# Designing a nanobody against an SIS domain-containing protein

The target is an SIS domain-containing protein from unclassified Elusimicrobiota.

Target sequence: MSNVDKNVFIKDYFGNIKSVLDNIPIEKVVSVISLLEESYQDKRQIFIAGNGGSASTASHMANDFMMGVAKKRDRGFKAISLSDSNSIITAVANDNSYEEIFSAQLVELGNKDDILIVFSGSGNSPNIVRVVEMAKKIKIKTIAFLGRNGGDVGKIADLCIVVPAEDYGPIEDIHLIFDHLITSYFLKTTIK

Starting nanobody, numbered sequentially along the chain: QVQLQESGGGLEQAGDSLRLSCAASGLTFSKYDMGWFRQAPGKEREFVAYILASKNFTYYTNSVKGRFTISRDNAKNTVYLQMNSLKPEDTAVYYCARDRPRSGSTPFDDQLYWGQGTQVTVSS

The predicted pose of the binder on its target:
């Protein structure tokens, strides 16, 4: 490791976040919000999945959508994180494969016109690819928050936002910003 | 060239059983995920059952769970759908489908390849 100046490192990290934010395609964020408005009005379920840090983001968004939105509206989203049950994840991984840990849940719980949201920095994690493929088969609409070049998920999801960054830290920072941005929209606007 | 030929459809009474078969030619069958979809008159084609190329892992739409069983015989290049406890709402044209290969290919071919379909009619 080189002798990196801490001040320079910190400023460069923040500068990278600012630059990445400047390049987020706002029209795609609007499309995501519009789809979620429709699903809210139609009382559709929202399934959310991710691995590692993105599993934590999936859990966070499910809470924000269900309990957070309910603070200002007559109800929250029917938001469910597929990353939350250790017993289900380990059972599917042990009995079938780790590739299927999200797909197996989606098939059991999901209905046509529900929403699947995935968080994947690479867009190539096999269990994320599999759950998006399954969503398409059962006519669940897909929203993908990605990074880098969007990977395989970027080729198949209905709506994609690819964070234009290479490092997973900044990518995952921006993914959480999307959670709070969308939640804030629903908290600060009312259904008339 | 992949060719899928469904067979075994027919007219049945509610509560009866029926077994559909789908013979595949022109492919290395063991590498492909396979499935059954159905289309009732005036409705969209809908997912029924799916069987992965790897292992015997299967998926079912909720309305057929416990009644339908998908299976495959790789030696015969054939996928089956055993349909028990038939209901009038099971009336549809049933299509066999091939998905992408599970090994060594491009990341995605998101188009399913379909058979010709076989009619299943269930009277009350």
């Amino acid at each position: 490791m080189s002798n990196v100046d801490k001040n320079v490192f910190i400023k460069d990290y923040f500068g990278n976040i600012k630059s990445v934010l400047d390049n987020i395609p706002i029209e795609k964020v609007v499309s995501v919000i519009s789809l979620l408005e429709e699903s809210y009005q139609d009382k559709r379920q929202i399934f959310i999945a991710g691995n590692g840090g993105s599993a934590s983001t999936a859990s966070h968004m499910a809470n924000d959508f269900m309990m957070g939105v309910a603070k200002k509206r007559d109800r929250g989203f029917k938001a469910i994180s597929l990353s939350d049950s250790n017993s289900i994840i380990t059972a599917v991984a042990n009995d079938n494969s780790y590739e299927e840990i999200f797909s197996a849940q989606l098939v059991e719980l999901g209905n046509k016109d529900d929403i699947l949201i995935v968080f994947s920095g690479s867009g190539n994690s096999p269990n994320i690819v599999r759950v998006v493929e399954m969503a398409k088969k059962i006519k669940i609409k897909t929203i993908a928050f990605l990074g880098r070049n969007g990977g395989d998920v970027g080729k198949i999801a209905d709506l994609c936002i690819v964070v234009p960054a290479e490092d997973y830290g900044p990518i995952e920072d921006i993914h959480l910003i999307f959670d709070h941005l969308i939640t804030s929209y629903f908290l600060k606007t009312t259904i008339k | 060239q992949v060719q899928l030929q469904e067979s075994g459809g027919g007219l049945e009474q509610a509560g009866d059983s029926l077994r559909l078969s789908c013979a595949a030619s022109g492919l290395t069958f063991s590498k492909y995920d396979m499935g059954w979809f159905r289309q009732a008159p005036g409705k969209e084609r809908e997912f029924v059952a799916y069987i992965l190329a790897s292992k015997n892992f299967t998926y079912y739409t909720n309305s057929v769970k416990g009644r339908f069983t998908i299976s495959r015989d790789n030696a015969k290049n054939t996928v089956y759908l055993q349909m028990n406890s038939l209901k009038p709402e099971d009336t549809a044209v049933y299509y066999c489908a091939r998905d992408r290969p599970r090994s060594g290919s491009t990341p995605f071919d998101d188009q399913l390849y379909w058979g010709q379909g076989t009619q299943v009619t269930v009277s009350s």

Nothing here was tested at the bench: all structures and binding effects are computed predictions.

## Round 1

The starting nanobody is the reference until a variant betters it. Its Phe57 touches target Asn96, and Phe108 touches target Glu133, Asp152 and Ile156. What follows from mutating phenylalanine 57 to asparagine and phenylalanine 108 to tyrosine?

Result: The pair is predicted to impair binding severely, leaving no reliable pose. Both sites may dislike added polarity.

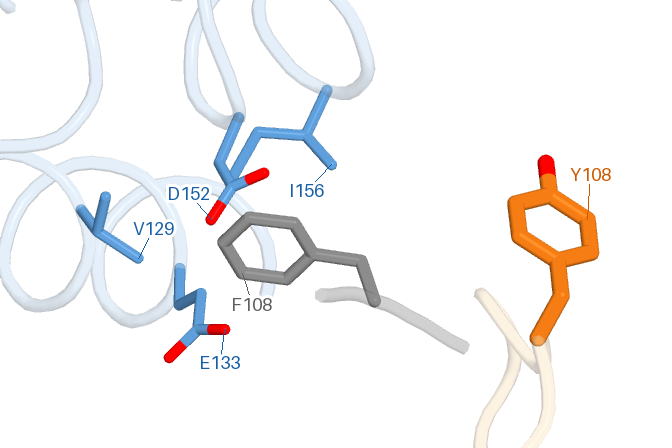
Phenylalanine 108 to tyrosine, overlaid on the reference pose near target Glu133, Asp152 and Ile156 (old side chain gray, new orange, target blue). Here and below, any dashes link polar atoms that lie close in one sampled model; only those that persist from model to model count as bonds in the text.

## Round 2

Binder Tyr50 rests against target Lys137, with which binder Asp99 forms a salt bridge. What about tyrosine 50 to tryptophan with aspartate 99 to glutamine?

Result: This is expected to enhance affinity greatly and becomes the reference. The pose shifts: Trp50 lies against Lys137, Gln99 hydrogen-bonds to it, and binder Arg102 replaces Arg100 in pairing with target Glu133. The larger ring may cover the lysine better, and binder Arg100 is no longer near the like-charged target Arg130.

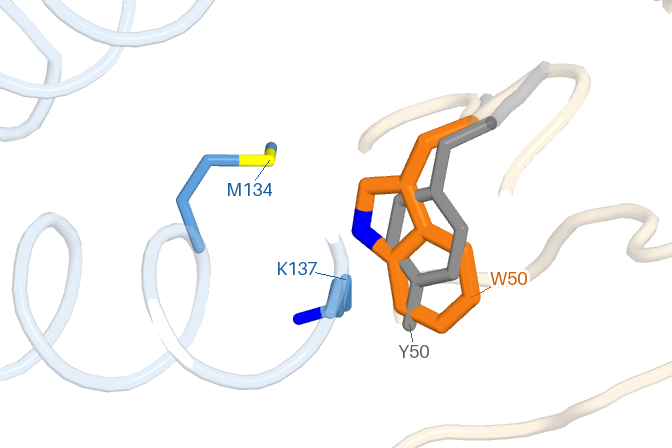
Tyrosine 50 to tryptophan beside target Met134 and Lys137.

## Round 3

Binder Trp50 meets target Lys137, while Tyr59 hydrogen-bonds to target Glu100 and contacts Ser103, Ala104, Val107 and Met134. How do tryptophan 50 to glutamate and tyrosine 59 to valine fare?

Result: Affinity is expected to be sharply reduced, and the placement becomes uncertain. Losing both rings probably costs too much packing.

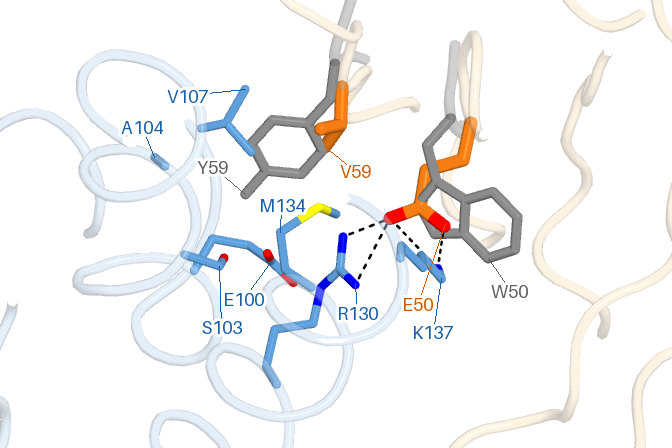
Tyrosine 59 to valine and tryptophan 50 to glutamate, with target Glu100, Val107 and Lys137.

## Round 4

Binder Gln99 hydrogen-bonds to target Lys137. Binder Arg102 pairs with target Glu133, touches Val129 and Asp152, and sits near positive Arg130. What do glutamine 99 to histidine and arginine 102 to tyrosine do?

Result: They are predicted to impair binding badly. Tyr102 touches Val129 and hydrogen-bonds to Glu133, but His99 only grazes Glu133 and Lys137. Losing the bond to Lys137 may be responsible.

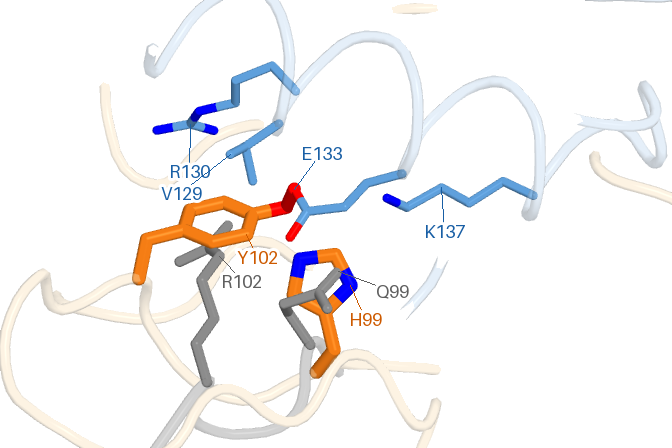
Arginine 102 to tyrosine and glutamine 99 to histidine near target Glu133 and Lys137, with the old binder overlaid on the new pose.

## Round 5

Binder Asp33 forms a salt bridge with target Arg130, and Phe57 contacts target Asn96. What happens with aspartate 33 to threonine and phenylalanine 57 to histidine?

Result: A large reduction in affinity is expected, with no dependable pose. Neutral threonine cannot keep the salt bridge, a plausible cause.

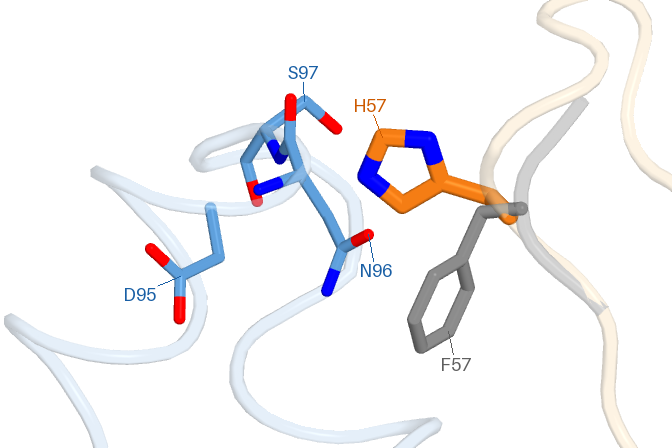
Phenylalanine 57 to histidine near target Asn96, overlaid on the reference pose.

## Round 6

Binder Tyr59 hydrogen-bonds to target Glu100, whereas Leu112 has no lasting target contact. What is the effect of tyrosine 59 to phenylalanine with leucine 112 to glycine?

Result: The change is predicted to impair binding heavily, and the pose is unresolved. The missing hydroxyl could matter, or glycine could loosen CDR3, the third binding loop.

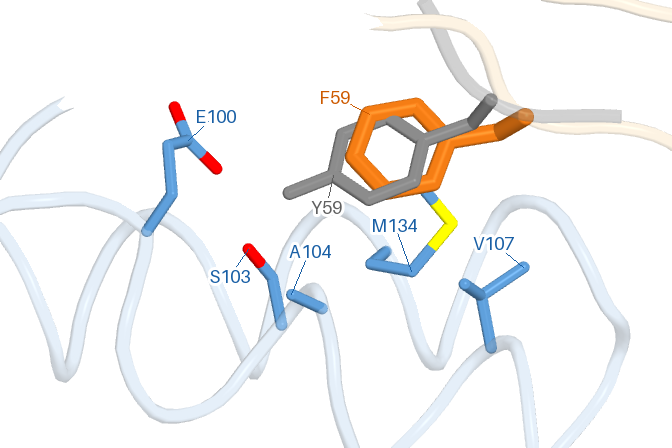
Tyrosine 59 to phenylalanine beside target Glu100, Val107 and Met134.

## Round 7

Binder Trp50 lies against target Lys137, and Gln111 against target Ile156. How does the design respond to tryptophan 50 to tyrosine and glutamine 111 to phenylalanine?

Result: These mutations are expected to reduce affinity greatly, and no trustworthy pose emerges. Tyr50 worked in the starting pose, so it may suit Gln99 poorly, or Phe111 may be disruptive.

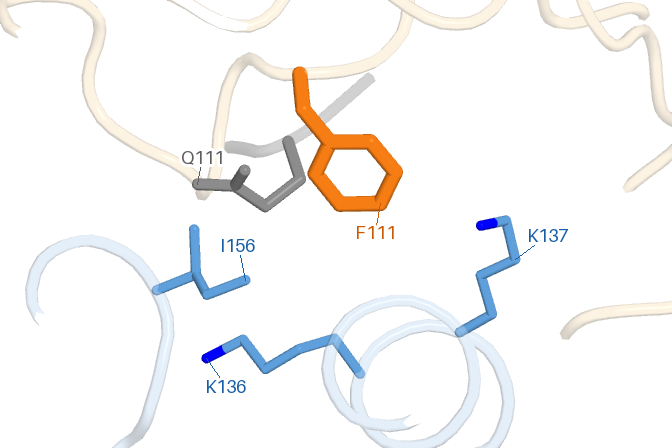
Glutamine 111 to phenylalanine near target Lys136, Lys137 and Ile156.

## Round 8

Binder Asp33 pairs with target Arg130, and Phe108 just brushes target Ile156. What comes of aspartate 33 to phenylalanine with phenylalanine 108 to leucine?

Result: Binding is predicted to be severely impaired, without a settled pose. Removing the charge opposite Arg130 is again a suspect.

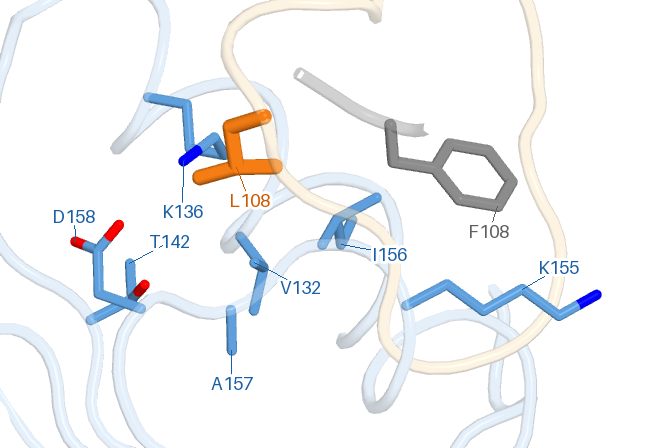
Phenylalanine 108 to leucine near target Lys155 and Ile156, overlaid on the reference pose.

## Round 9

Binder Phe57, Tyr59 and Arg102 engage target Asn96, Glu100 and Glu133, respectively. What about phenylalanine 57 to tyrosine, tyrosine 59 to arginine and arginine 102 to methionine?

Result: The trio is expected to reduce affinity steeply, and the docking is unreliable. Arg59 may bring charge too near nonpolar target Val107 and Met134.

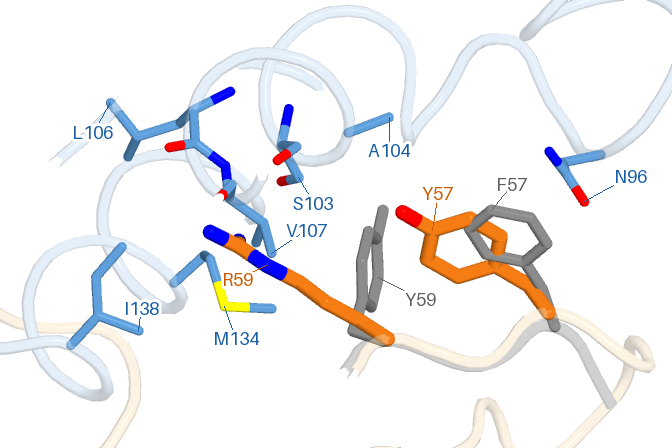
Tyrosine 59 to arginine and phenylalanine 57 to tyrosine near target Asn96, Val107 and Met134, overlaid on the reference pose.

## Round 10

Binder Asp33 and Arg102 form salt bridges with target Arg130 and Glu133. How do aspartate 33 to glutamine and arginine 102 to alanine perform?

Result: A major impairment of binding is predicted, with no convincing pose. Both charge pairs are removed, probably with little to compensate.

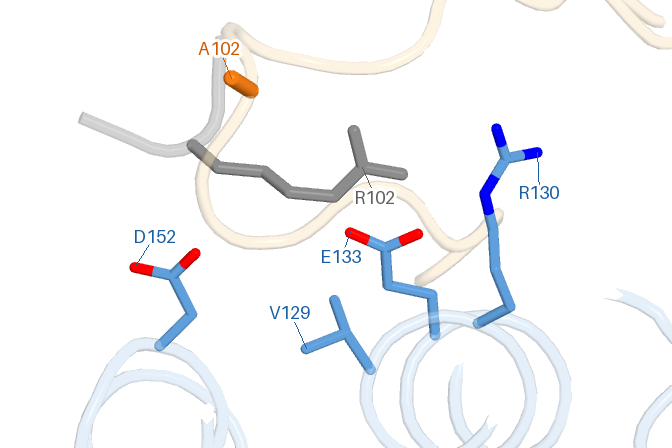
Arginine 102 to alanine near target Arg130 and Glu133, overlaid on the reference pose.

## Round 11

Binder Leu52 and Tyr59 both contact target Glu100, and Arg102 pairs with target Glu133. What follows from leucine 52 to glutamine, tyrosine 59 to isoleucine and arginine 102 to proline?

Result: Expect greatly reduced affinity; the pose is undetermined. Isoleucine cannot supply tyrosine's hydrogen bond, and proline may distort CDR3.

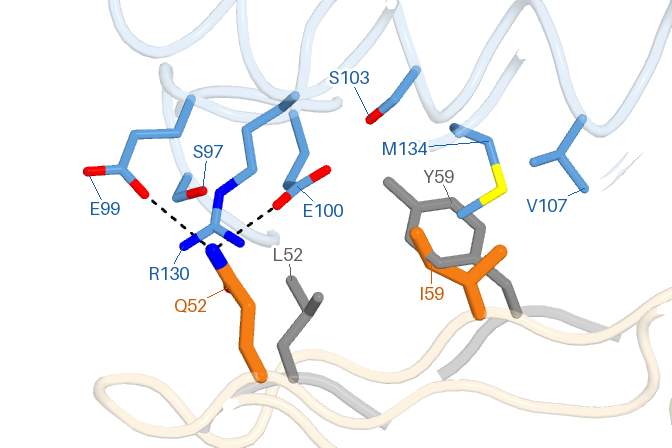
Tyrosine 59 to isoleucine and leucine 52 to glutamine near target Glu100, Val107 and Met134.

## Round 12

Binder Asp33 pairs with target Arg130, and Phe57 touches target Asn96. What do aspartate 33 to threonine and phenylalanine 57 to proline do?

Result: They are predicted to impair binding drastically, leaving the placement unclear. The lost salt bridge or proline's backbone constraint could explain it.

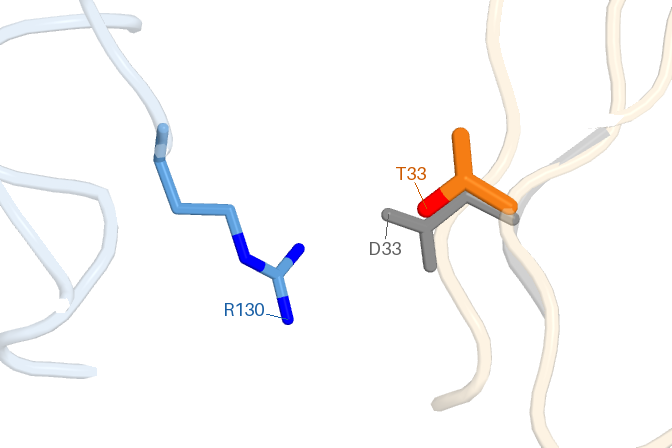
Aspartate 33 to threonine opposite target Arg130, overlaid on the reference pose.

## Round 13

Binder Lys55 hydrogen-bonds to the backbone of target Asn96, a residue Phe57 also touches. What happens with lysine 55 to glycine and phenylalanine 57 to methionine?

Result: The pair is predicted to improve binding and becomes the reference. Gly55 makes no lasting contact, but binder Asn56 gains a backbone hydrogen bond to Asn96, and Met57 reaches target Asn96, Glu100 and Ala104. Added flexibility may let this loop settle closer.

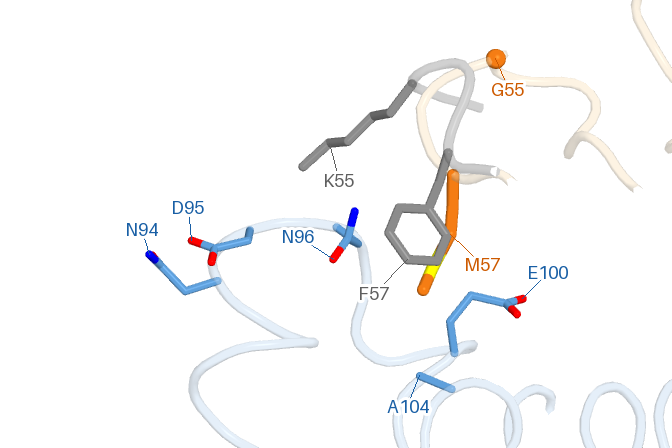
Phenylalanine 57 to methionine and lysine 55 to glycine near target Asn96, Glu100 and Ala104.

## Round 14

Binder Gly104 skims target Lys155, and Phe108 rests on target Ile156. How do glycine 104 to serine and phenylalanine 108 to leucine fare?

Result: Enhanced affinity is expected, so both carry forward. Ser104 makes a backbone hydrogen bond with Lys155, which Leu108 only brushes. The new bond may outweigh the lost packing.

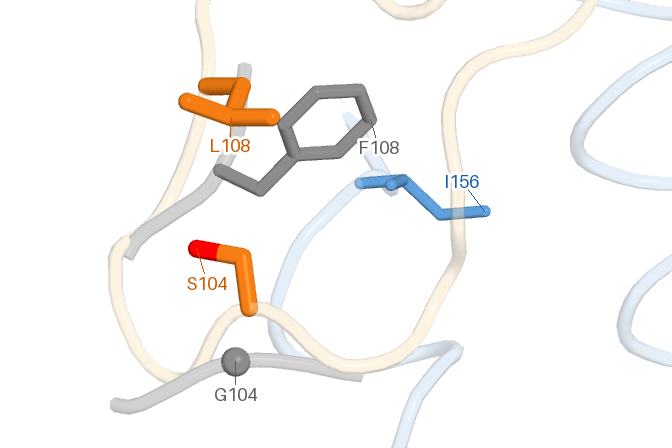
Phenylalanine 108 to leucine and glycine 104 to serine, with target Ile156.

## Round 15

Binder Arg102 pairs with target Glu133 near Arg130, Leu108 grazes target Lys155, and Gln111 touches target Ile156. What about arginine 102 to tyrosine, leucine 108 to phenylalanine and glutamine 111 to arginine?

Result: Together they are predicted to improve binding, giving a new reference. Tyr102 lies against target Pro126 and Val129 and hydrogen-bonds to Asp152. Phe108 covers Asp152, Lys155 and Ile156, while Arg111 has no stable contact. Broader packing and less repulsion from Arg130 probably help. Unlike in round 4, Tyr102 is accompanied by Gln99.

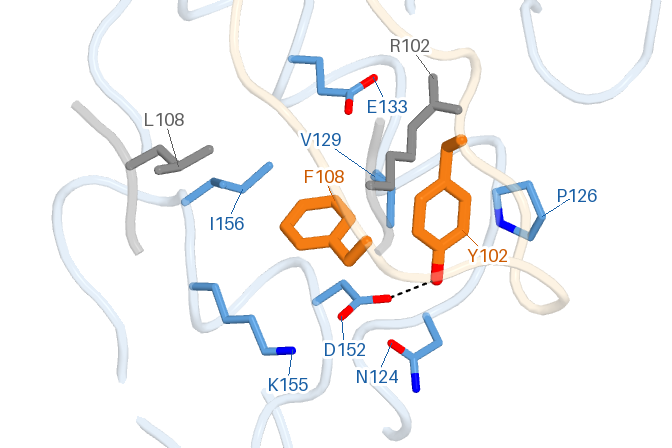
Arginine 102 to tyrosine and leucine 108 to phenylalanine near target Pro126, Asp152 and Ile156, with the old binder overlaid on the new pose.

## Round 16

Binder Asn56 hydrogen-bonds with target Asn96, and Asp110 touches target Ile156. What is the effect of asparagine 56 to alanine with aspartate 110 to asparagine?

Result: Affinity is expected to be strongly reduced, and no credible pose remains. Alanine lacks a hydrogen-bonding side chain, which may loosen the hold on Asn96.

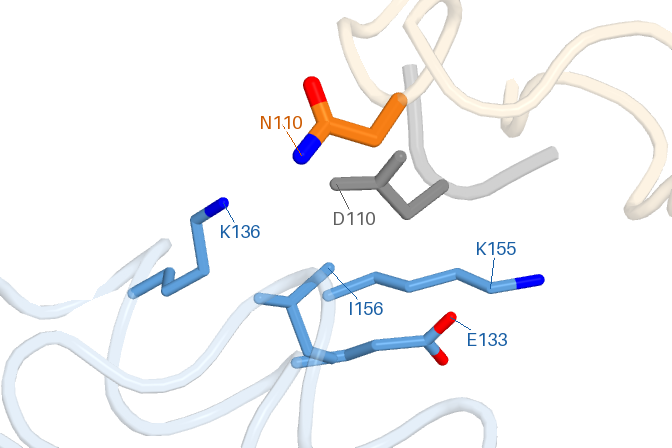
Aspartate 110 to asparagine near target Lys136, Lys155 and Ile156, overlaid on the reference pose.

## Round 17

Binder Leu52 contacts target Glu100, and Phe108 spans target Asp152, Lys155 and Ile156. What comes of leucine 52 to phenylalanine and phenylalanine 108 to valine?

Result: The mutations are predicted to impair binding greatly, with the pose in doubt. Phe52 may be too bulky, or Val108 too short.

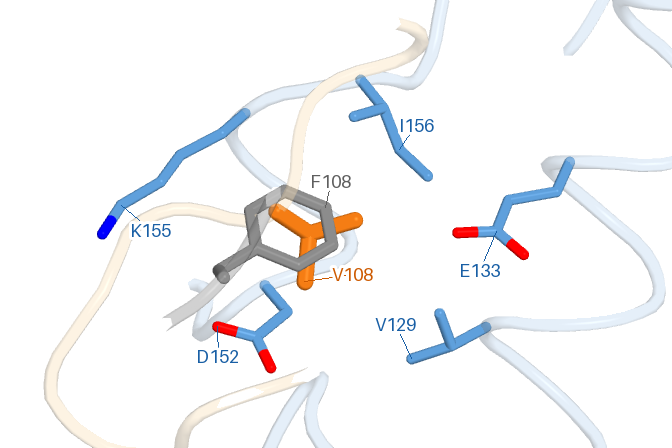
Phenylalanine 108 to valine near target Asp152, Lys155 and Ile156.

## What the predictions favor

The best design comes from round 15. It has a confidently modelled interface and is expected to bind far better than the start. Its new residues are Trp50, Gly55, Met57, Gln99, Tyr102, Ser104 and Arg111.

Final sequence: QVQLQESGGGLEQAGDSLRLSCAASGLTFSKYDMGWFRQAPGKEREFVAWILASGNMTYYTNSVKGRFTISRDNAKNTVYLQMNSLKPEDTAVYYCARQRPYSSSTPFDDRLYWGQGTQVTVSS

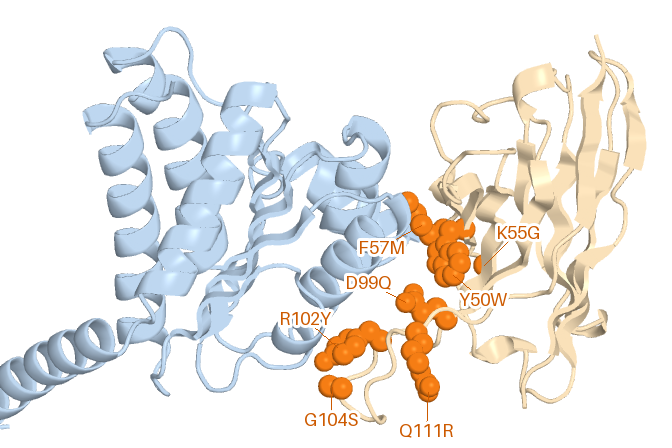
The final complex, with the target pale blue, the binder pale orange and side chains differing from the start as orange spheres.

Mutations always came in groups, so individual preferences are inferences. Around target Lys137, the predictions favor binder Trp50 for packing and Gln99 for hydrogen bonding. Near target Asn96 and Glu100, they favor polar Asn56, nonpolar Leu52 and Met57, and Tyr59 with both ring and hydroxyl. The target surface from Pro126 and Val129 to Asp152 and Ile156 suits aromatic binder residues at 102 and 108, though leucine is tolerated at 108. Complementary charges complete the interface: binder Asp33 with target Arg130, Glu44 with target Lys112 and Lys139, and Lys65 with target Glu108.

The predictions argue against replacing binder Asp33 or Tyr59, since every variant doing so fares much worse. They also suggest avoiding polar side chains at 57 and positive charge beside target Arg130.